Scientist: The target is an M48 family metallopeptidase from Eggerthellaceae, possibly just one domain: MVEACVPPLVAAWEPIMGVRAGRLAYRNMTSRWGSCQPATGRICINVRLALYPPECLEYVVVHELCHLRERGHGQRFKDLMDTYMPDWRERRAKLR

The starting antibody Fv, numbered sequentially along each chain, is: VH: QVQLQQSGPELVRPGASVKMSCKASGYSSSMYNMHWVKQRPGQALEWIGMIIPVMDTVTLNQKFRGKATLNVDKSSNTAYMQLSSLTSEDSAVYYCARNEVDGDYWGQGTTLTVSS VL: DIQMTQSPASLSASVGETVTITCRASENILIPLTWYQQKQGKSPQLLVYNTDKLAEGVPSRFSGSGSGTQFSLKINSLQPEDFGGYFCQHPGPSNHTFGGGTKLEVK

A model of the two together, with the target as the first chain:
């Protein structure tokens, strides 16, 4: 389910965010929901997101794509997320 | 490469509904997101909305809520748009498009004429 | 929603001239701007993405620039095939807002 949903989500968000993802990977991750290597654009998405509402998967995809523009989680990252997905904090809260 | 083939022109009366199609085909035939765009003669492009089939999500321009309904038949790689309660203001060319960050694919357009 | 004001609405120019088309956003935008070309009776074609990146196959005489509220498309040394319509687009998450368009005509 995650593997089928992530490529279309990335395609929808790339033009909005002005970024190009590299390779997409899918793993059962124990300590995080996703990762991004900004130098290569490689994005890994946790397959456990299939256990949560679809808006949570979309949030994680946008979050990891956002790292292609801003590496840290400071104010600039939050400003970008507020622009792309105004309710991102509500979606994040559902993931705990 | 992706090719988008739209259904033929429609001539309808005010108050009716119409359903037009956009069939995706090509090298990578997976149905991805699909955009719909309206263009009245001599006027600007107007975004109607987008559907992401695998997520079953539709985002509509607020202006088209209650007017446009977007659906996809995944088995035939065909997107559909239904327009309801037609008026002369709905007469336009309608495009489907699949946009990627550095490239795009557009259908040839479907001309809708609403006349009394 | 963000409003995109495109100018001029109509522009006459000769082959070989350089022209500039502008789009102004109603507020500062963080989302990069997109430009499309549309020939009479044809579907739109992507020209510039990410504000200043040329789509595949687009000649280097085209260039995009801008930030904040002011964005431009410049066409150096116009060629006969460059006449037609041009649209900017703010591809926002809730509305992919197009500018009003510019008709570029041969003088």
């Amino acid at each position: 389910m995650v593997e089928a949903c992530v490529p279309p989500l990335v395609a929808a968000w790339e033009p909005i965010m002005g970024v190009r993802a590299g390779r997409l990977a899918y793993r059962n991750m124990t300590s995080r929901w996703g990762s991004c290597q900004p130098a290569t654009g490689r994005i890994c998405i946790n397959v456990r997101l299939a256990l949560y509402p679809p808006e949570c998967l979309e949030y994680v995809v946008v979050h990891e794509l956002c790292h292609l523009r801003e590496r840290g989680h400071g104010q600039r990252f939050k400003d970008l997320m507020d622009t792309y997905m105004p309710d991102w904090r509500e979606r994040r809260a559902k993931l705990r | 490469q992706v090719q988008l083939q739209q259904s033929g022109p429609e001539l309808v009366r005010p108050g009716a509904s119409v359903k037009m199609s956009c069939k995706a085909s090509g090298y990578s035939s997976s149905m991805y997101n699909m955009h719909w765009v309206k263009q009245r003669p001599g006027q600007a492009l107007e975004w109607i909305g987008m559907i992401i089939p695998v997520m079953d999500t539709v985002t509509l321009n607020q202006k088209f809520r209650g007017k446009a309904t977007l659906n996809v038949d995944k088995s035939s790689n065909t997107a559909y748009m239904q327009l309801s309660s037609l008026t002369s203001e709905d007469s336009a060319v309608y495009y489907c498009a699949r946009n990627e960050v550095d490239g795009d694919y557009w259908g040839q357009g479907t001309t809708l004429t609403v006349s009394s | 929603d963000i409003q995109m004001t495109q100018s001029p609405a109509s522009l006459s120019a000769s082959v070989g001239e350089t022209v500039t088309i502008t789009c102004r956003a109603s507020e500062n935008i963080l989302i990069p701007l997109t430009w499309y070309q549309q020939k009479q009776g044809k579907s739109p074609q992507l020209l510039v993405y990410n504000t200043d990146k040329l789509a595949e196959g687009v000649p280097s005489r085209f260039s995009g620039s801008g930030s904040g509220t002011q964005f431009s498309l410049k066409i150096n040394s116009l060629q006969p095939e460059d006449f037609g319509g041009y649209f900017c687009q703010h591809p926002g998450p809730s509305n992919h807002t197009f500018g009003g368009g510019t008709k570029l005509e041969v003088k």

Where does it sit?

Colleague: On a mostly helical surface, including target residues Cys5 to Met17 and the following loop through Arg20. Every structure and binding effect here comes from computation, not experiment.

Scientist: Take heavy-chain N33D with light-chain P32H. The asparagine touches target Ala12, the proline Met17 and Gly18. Do they damage binding?

Colleague: They do; predicted binding suffers badly, and no reliable pose emerges. Charge beside alanine or a larger ring against the loop could be responsible. The starting design remains our reference.

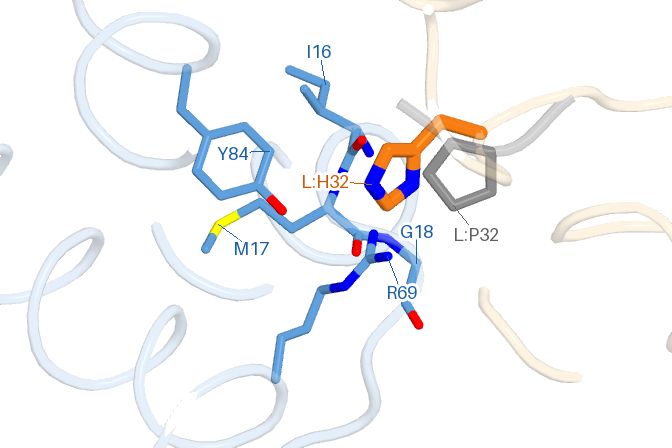
Light-chain P32H overlaid on the earlier pose near target Met17 and Gly18, with old side chains gray, new ones orange and target residues blue. Dashes in these pictures mark polar contacts in a single prediction; a bond that most other predictions lack is treated as absent in the text.

Scientist: Heavy-chain Val101 meets target Glu14, Pro15 and Arg20; light-chain Gly92 grazes Ile16. Is heavy-chain V101A with light-chain G92R enhancing, neutral or detrimental?

Colleague: Neutral, as modelled, so the reference stays. Alanine only brushes Glu14 and Arg20, and arginine finds no lasting partner. Light-chain His96 gains contact with Ile16, perhaps compensating.

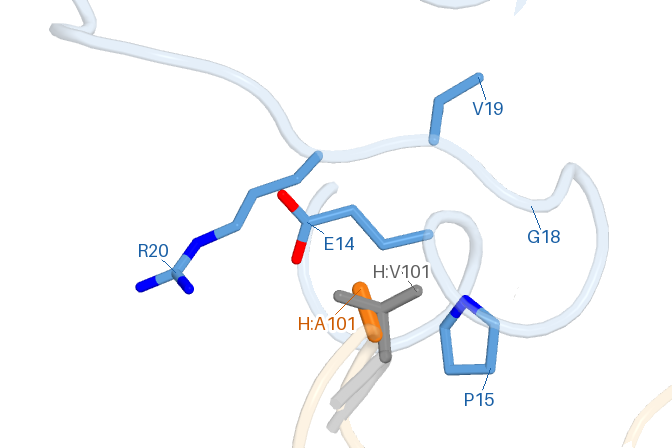
Heavy-chain V101A beside target Glu14, Pro15 and Arg20.

Scientist: Heavy-chain Asp102 forms a salt bridge with target Arg20. Weaker or stronger with heavy-chain D102P, plus light-chain P32V beside Met17 and Gly18?

Colleague: Much weaker, by prediction, with no dependable pose. Proline cannot make that salt bridge and restricts the backbone, though valine may contribute.

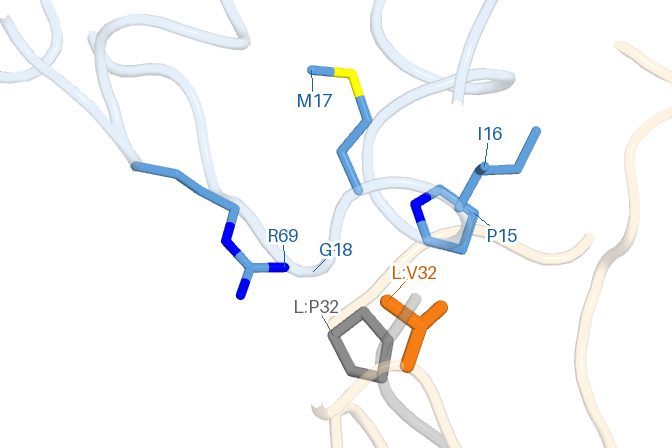
Light-chain P32V overlaid on the earlier pose near target Met17 and Gly18.

Scientist: Heavy-chain Met55 rests on target Leu9 and Pro54. Would heavy-chain M55F reinforce the interaction, together with V101I beside Glu14, Pro15 and Arg20?

Colleague: No, it is predicted to stay as is, and neither is kept. Phenylalanine additionally reaches Cys5, Leu57 and Glu58, while isoleucine keeps valine's partners. Lost light-chain contacts with Ile16, Met17 and Thr83 may offset the heavy-chain gains.

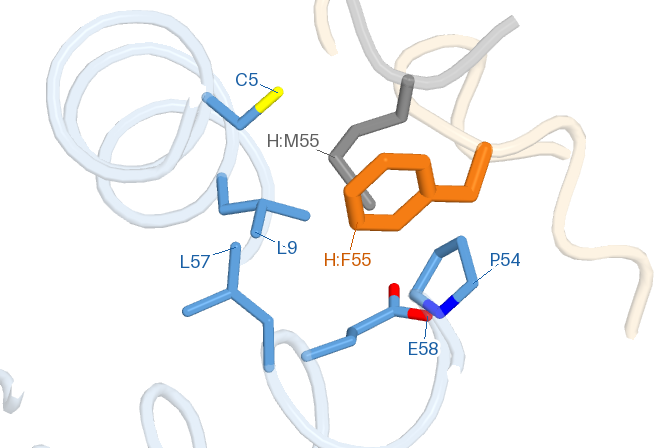
Heavy-chain M55F among target Cys5, Leu9, Pro54, Leu57 and Glu58.

Scientist: Light-chain Leu30 touches target Leu80 and Thr83, and its backbone hydrogen-bonds to Arg69. What is expected from light-chain L30N with heavy-chain M55G, at the Leu9 and Pro54 contact?

Colleague: Binding is likely far below the reference, and the placement is uncertain. Both substitutions remove hydrophobic side chains, plausibly costing packing on both chains.

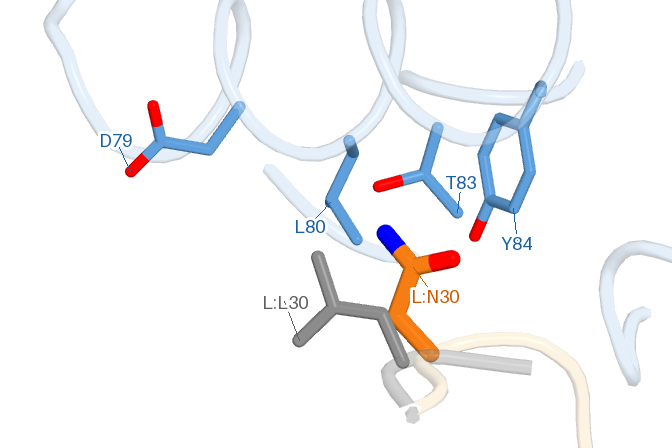
Light-chain L30N overlaid on the earlier pose near target Leu80 and Thr83.

Scientist: Heavy-chain Ile52 lies against target Ala12. Is binding lost with I52L alone?

Colleague: No, the predicted gain is large, and this becomes the reference. Leucine still touches Ala12, while heavy-chain Tyr32 gains target Pro7 and heavy-chain Val54 gains Leu9. Moving the branch point away from the backbone may let these neighbours settle against the helix.

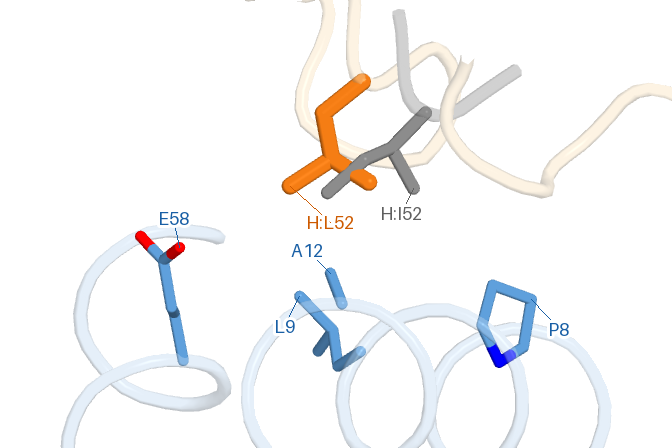
Heavy-chain I52L near target Pro8, Leu9 and Ala12.

Scientist: Heavy-chain Met55 now also reaches target Glu55 and Glu58; light-chain Ile31 contacts Ile16, Thr83 and Tyr84. Does heavy-chain M55L with light-chain I31D hurt binding?

Colleague: It does, severely, in the prediction, which finds no convincing pose. I suspect the cost of burying aspartate against a largely hydrophobic patch, but leucine's effect isn't isolated.

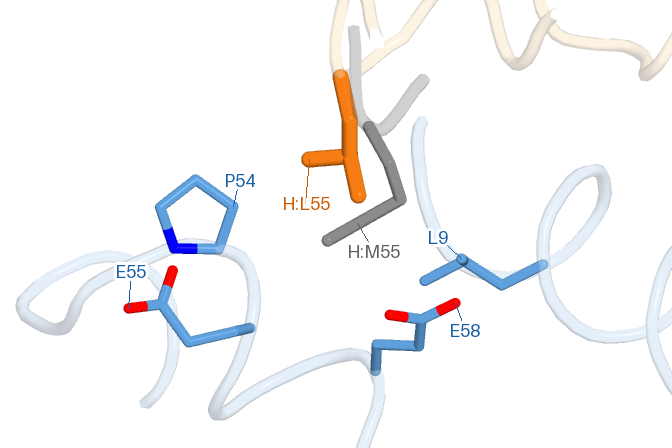
Heavy-chain M55L overlaid on the earlier pose near target Leu9, Pro54 and Glu58.

Scientist: Heavy-chain Asn99 touches target Pro15. How would you classify N99T?

Colleague: Neutral for predicted affinity, and not kept. Threonine just skims Ala11 and Pro15, suggesting that asparagine's contact contributes little.

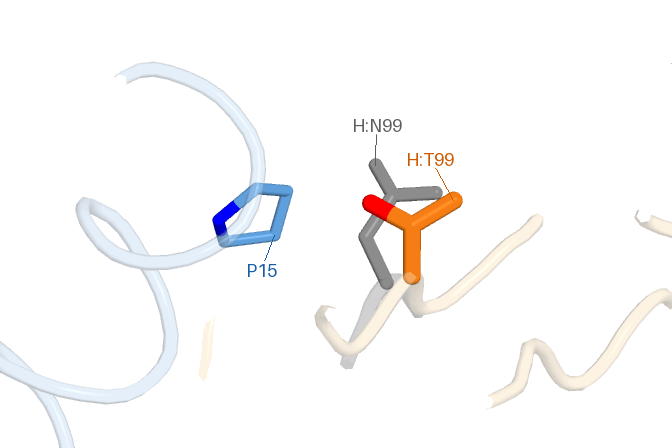
Heavy-chain N99T beside target Pro15.

Scientist: Heavy-chain Tyr32 covers target Pro7, Pro8 and Ala11; light-chain Pro93 meets Trp13, Ile16 and Tyr84. Weaker or stronger with heavy-chain Y32F and light-chain P93R?

Colleague: Far weaker, as computed. Phenylalanine holds no stable contact, arginine retains only Tyr84, and light-chain Leu30 loses Thr83. Tyrosine's hydroxyl may help position its ring, and compact proline probably suits that hydrophobic patch better than a long, charged side chain.

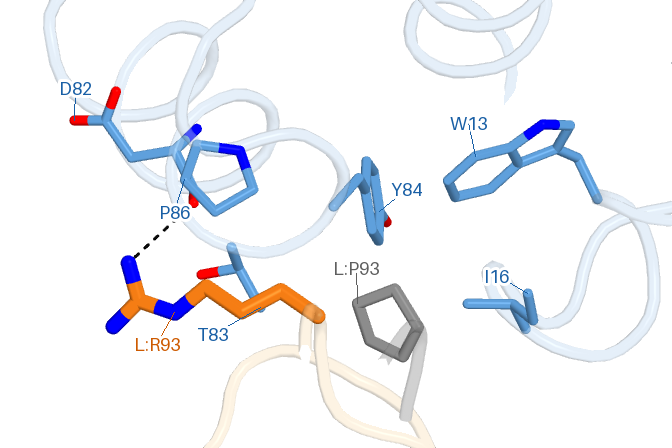
Light-chain P93R near target Trp13, Ile16 and Tyr84.

Scientist: Heavy-chain Val54 touches target Cys5, Pro8 and Leu9. Does heavy-chain V54A strengthen the interaction, combined with Y32L at the Pro7, Pro8 and Ala11 contact?

Colleague: No, it is likely much undermined. Leucine disengages, alanine loses Leu9, and heavy-chain Leu52 shifts from Ala12 to Pro8. The smaller side chains seem to seat the helix less well.

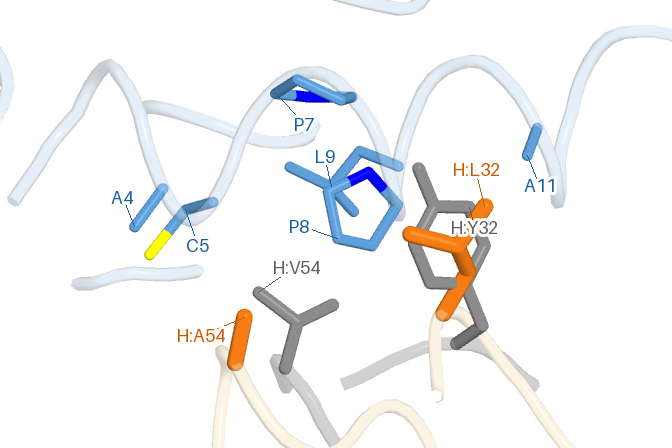
Heavy-chain V54A and Y32L along target Cys5, Pro7, Pro8, Leu9 and Ala11.

Scientist: What is expected from heavy-chain Y32R with L52P, replacing that same tyrosine and the leucine on target Ala12?

Colleague: Binding is likely greatly impaired relative to the reference, with no trustworthy pose. Arginine brings charge to a nonpolar surface and proline may distort the binder's loop; either could suffice.

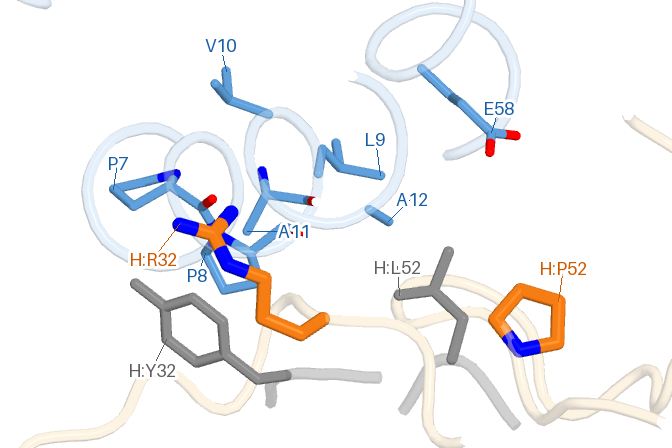
Heavy-chain Y32R and L52P overlaid on the earlier pose near target Pro7, Pro8, Ala11 and Ala12.

Scientist: Light-chain Leu30 contacts target Arg69, Asp79, Leu80 and Thr83, while light-chain Pro91 grazes Pro15 and Ile16. Is binding lost with light-chain L30T and P91M?

Colleague: No, predicted binding is preserved, and the reference stands. Threonine keeps the backbone bond to Arg69 and hydrogen-bonds to Thr83; methionine presses against Pro15 and Ile16. These may balance the lost leucine packing, so position 30 needn't be hydrophobic.

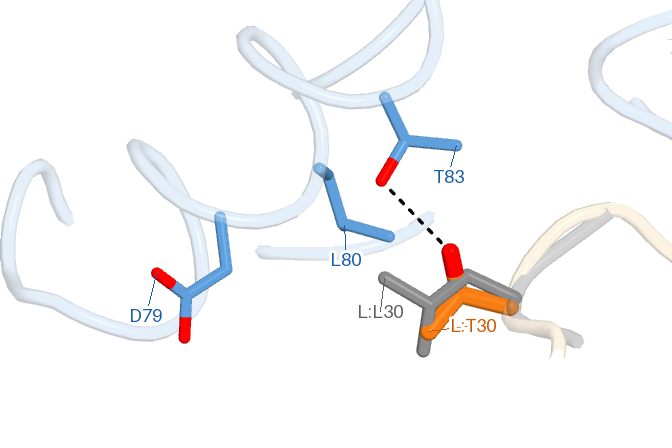
Light-chain L30T near target Asp79, Leu80 and Thr83.

Scientist: Heavy-chain Asp102 still pairs with target Arg20, and light-chain Pro32 touches Met17, Gly18 and Arg69. Do heavy-chain D102N and light-chain P32Y damage binding?

Colleague: They do; modelled binding drops sharply, leaving no credible pose. Asparagine lacks the charge for the salt bridge, and tyrosine may crowd the target's loop.

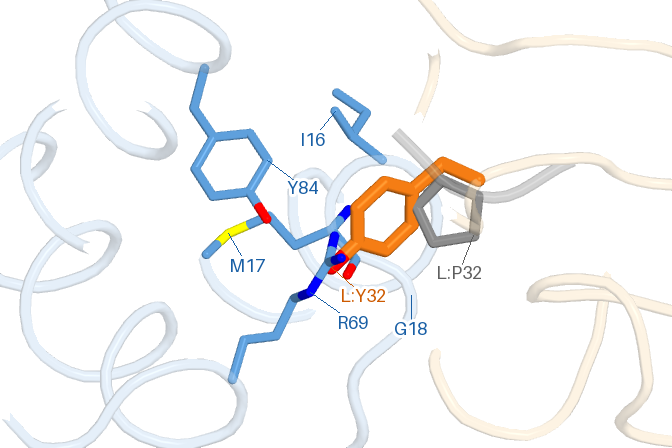
Light-chain P32Y overlaid on the earlier pose near target Met17, Gly18 and Arg69.

Scientist: How would you classify light-chain P32I, at that same spot, with heavy-chain V101L, where valine now touches target Glu14 and Arg20?

Colleague: Enhancing, by prediction, so both enter the reference. Leucine adds Pro15, while isoleucine lightly touches Pro15 through Gly18. Light-chain Pro91 gains Pro15, though light-chain Leu30 loses Leu80 and Thr83. Leucine's reach may help, but neither substitution can be credited alone. Evidently proline isn't essential at light-chain 32.

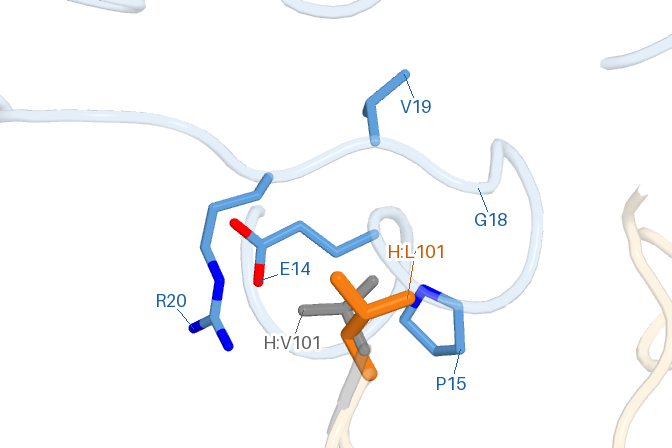
Heavy-chain V101L beside target Glu14, Pro15 and Arg20.

Scientist: Heavy-chain Leu52 still sits on target Ala12. Weaker or stronger with L52H?

Colleague: Much weaker, as predicted, with no settled pose. A polar, rigid ring probably fits poorly against alanine's methyl group, where even isoleucine and leucine differ greatly.

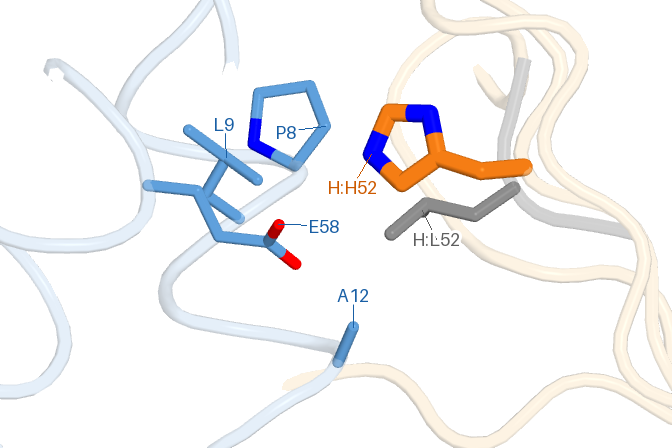
Heavy-chain L52H overlaid on the earlier pose near target Leu9 and Ala12.

Scientist: Would heavy-chain L52F at that Ala12 contact reinforce the interaction, together with L101D, where leucine meets target Glu14, Pro15 and Arg20?

Colleague: No, it is likely badly undermined, and the pose is unreliable. Phenylalanine may be too bulky, and aspartate may be repelled by Glu14 despite nearby Arg20.

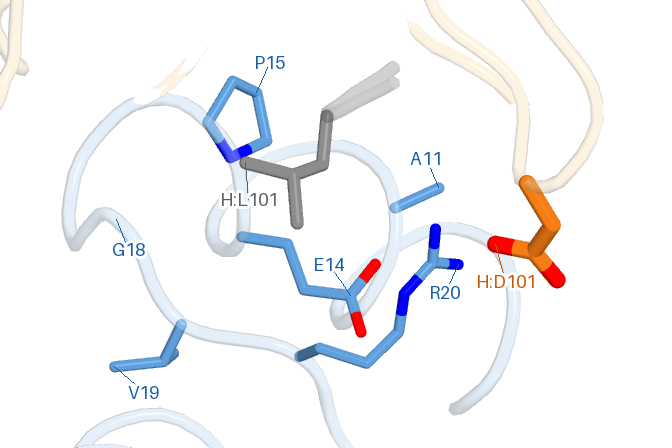
Heavy-chain L101D overlaid on the earlier pose near target Glu14, Pro15 and Arg20.

Scientist: Heavy-chain Asn33 now only brushes target Ala11 and Ala12, and heavy-chain Thr57 has no regular partner. What is expected from N33S with T57R?

Colleague: Binding is likely improved, and both join the reference. Serine makes no persistent contact, while arginine forms a salt bridge with target Glu58. That plausibly outweighs repulsion from nearby target Arg91 and lost light-chain contacts with Pro15 and Tyr84, though serine could contribute indirectly.

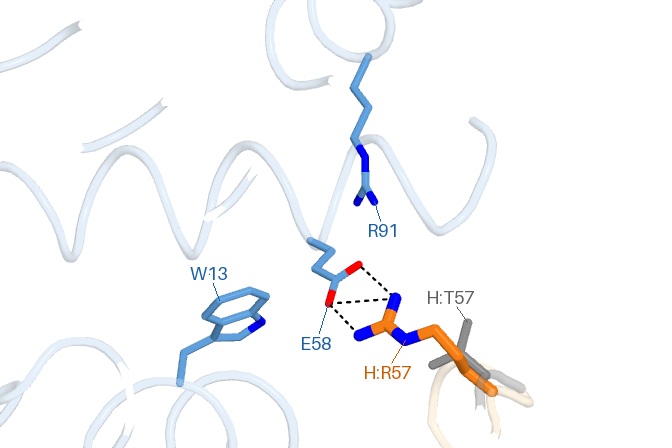
Heavy-chain T57R near target Glu58 and Arg91.

Scientist: Light-chain Pro91 is again just grazing target Pro15 and Ile16. Is binding lost with P91I?

Colleague: No, it is preserved in the prediction, so the reference is unchanged. Isoleucine packs against both and light-chain Pro93 regains Tyr84, but heavy-chain Leu101 loses Pro15, perhaps an even trade.

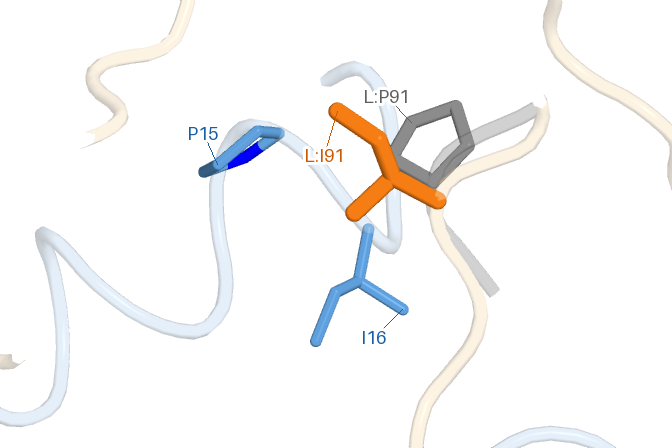
Light-chain P91I beside target Pro15 and Ile16.

Scientist: Which design is best overall?

Colleague: The one carrying heavy-chain N33S, I52L, T57R and V101L with light-chain P32I, predicted to bind far better than the start: VH: QVQLQQSGPELVRPGASVKMSCKASGYSSSMYSMHWVKQRPGQALEWIGMILPVMDRVTLNQKFRGKATLNVDKSSNTAYMQLSSLTSEDSAVYYCARNELDGDYWGQGTTLTVSS VL: DIQMTQSPASLSASVGETVTITCRASENILIILTWYQQKQGKSPQLLVYNTDKLAEGVPSRFSGSGSGTQFSLKINSLQPEDFGGYFCQHPGPSNHTFGGGTKLEVK

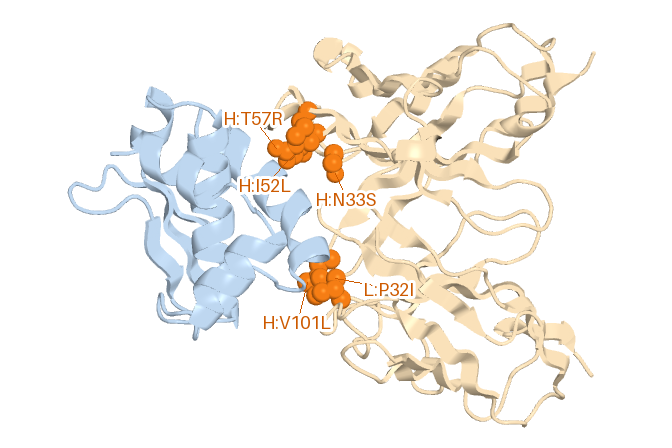
The final complex, with target pale blue, binder pale orange and side chains differing from the start as orange spheres.

Scientist: So what does this target want?

Colleague: The predictions favor closely fitted hydrophobic packing on the helix from Cys5 to Ala12, supplied by heavy-chain Met31, Tyr32, Leu52, Val54 and Met55. Leucine at 52 is the clearest preference. Near target Pro15 and Gly18 they favor aliphatic side chains, heavy-chain Leu101 and light-chain Ile32, with light-chain Pro93 against Trp13 and Ile16.

Polar contacts complete the modelled interface: heavy-chain Arg57 pairs with target Glu58 and heavy-chain Asp102 with Arg20, while light-chain Tyr49 hydrogen-bonds to Arg20 and light-chain Asn50 to the Gly18 backbone.

The predictions discourage rings at heavy-chain 52, aromatics at light-chain 32, charge against hydrophobic patches, and replacing heavy-chain Tyr32 or Asp102, although most of that evidence comes from paired substitutions. Extra packing at heavy-chain 55 or light-chain 91 brings no predicted gain in these designs.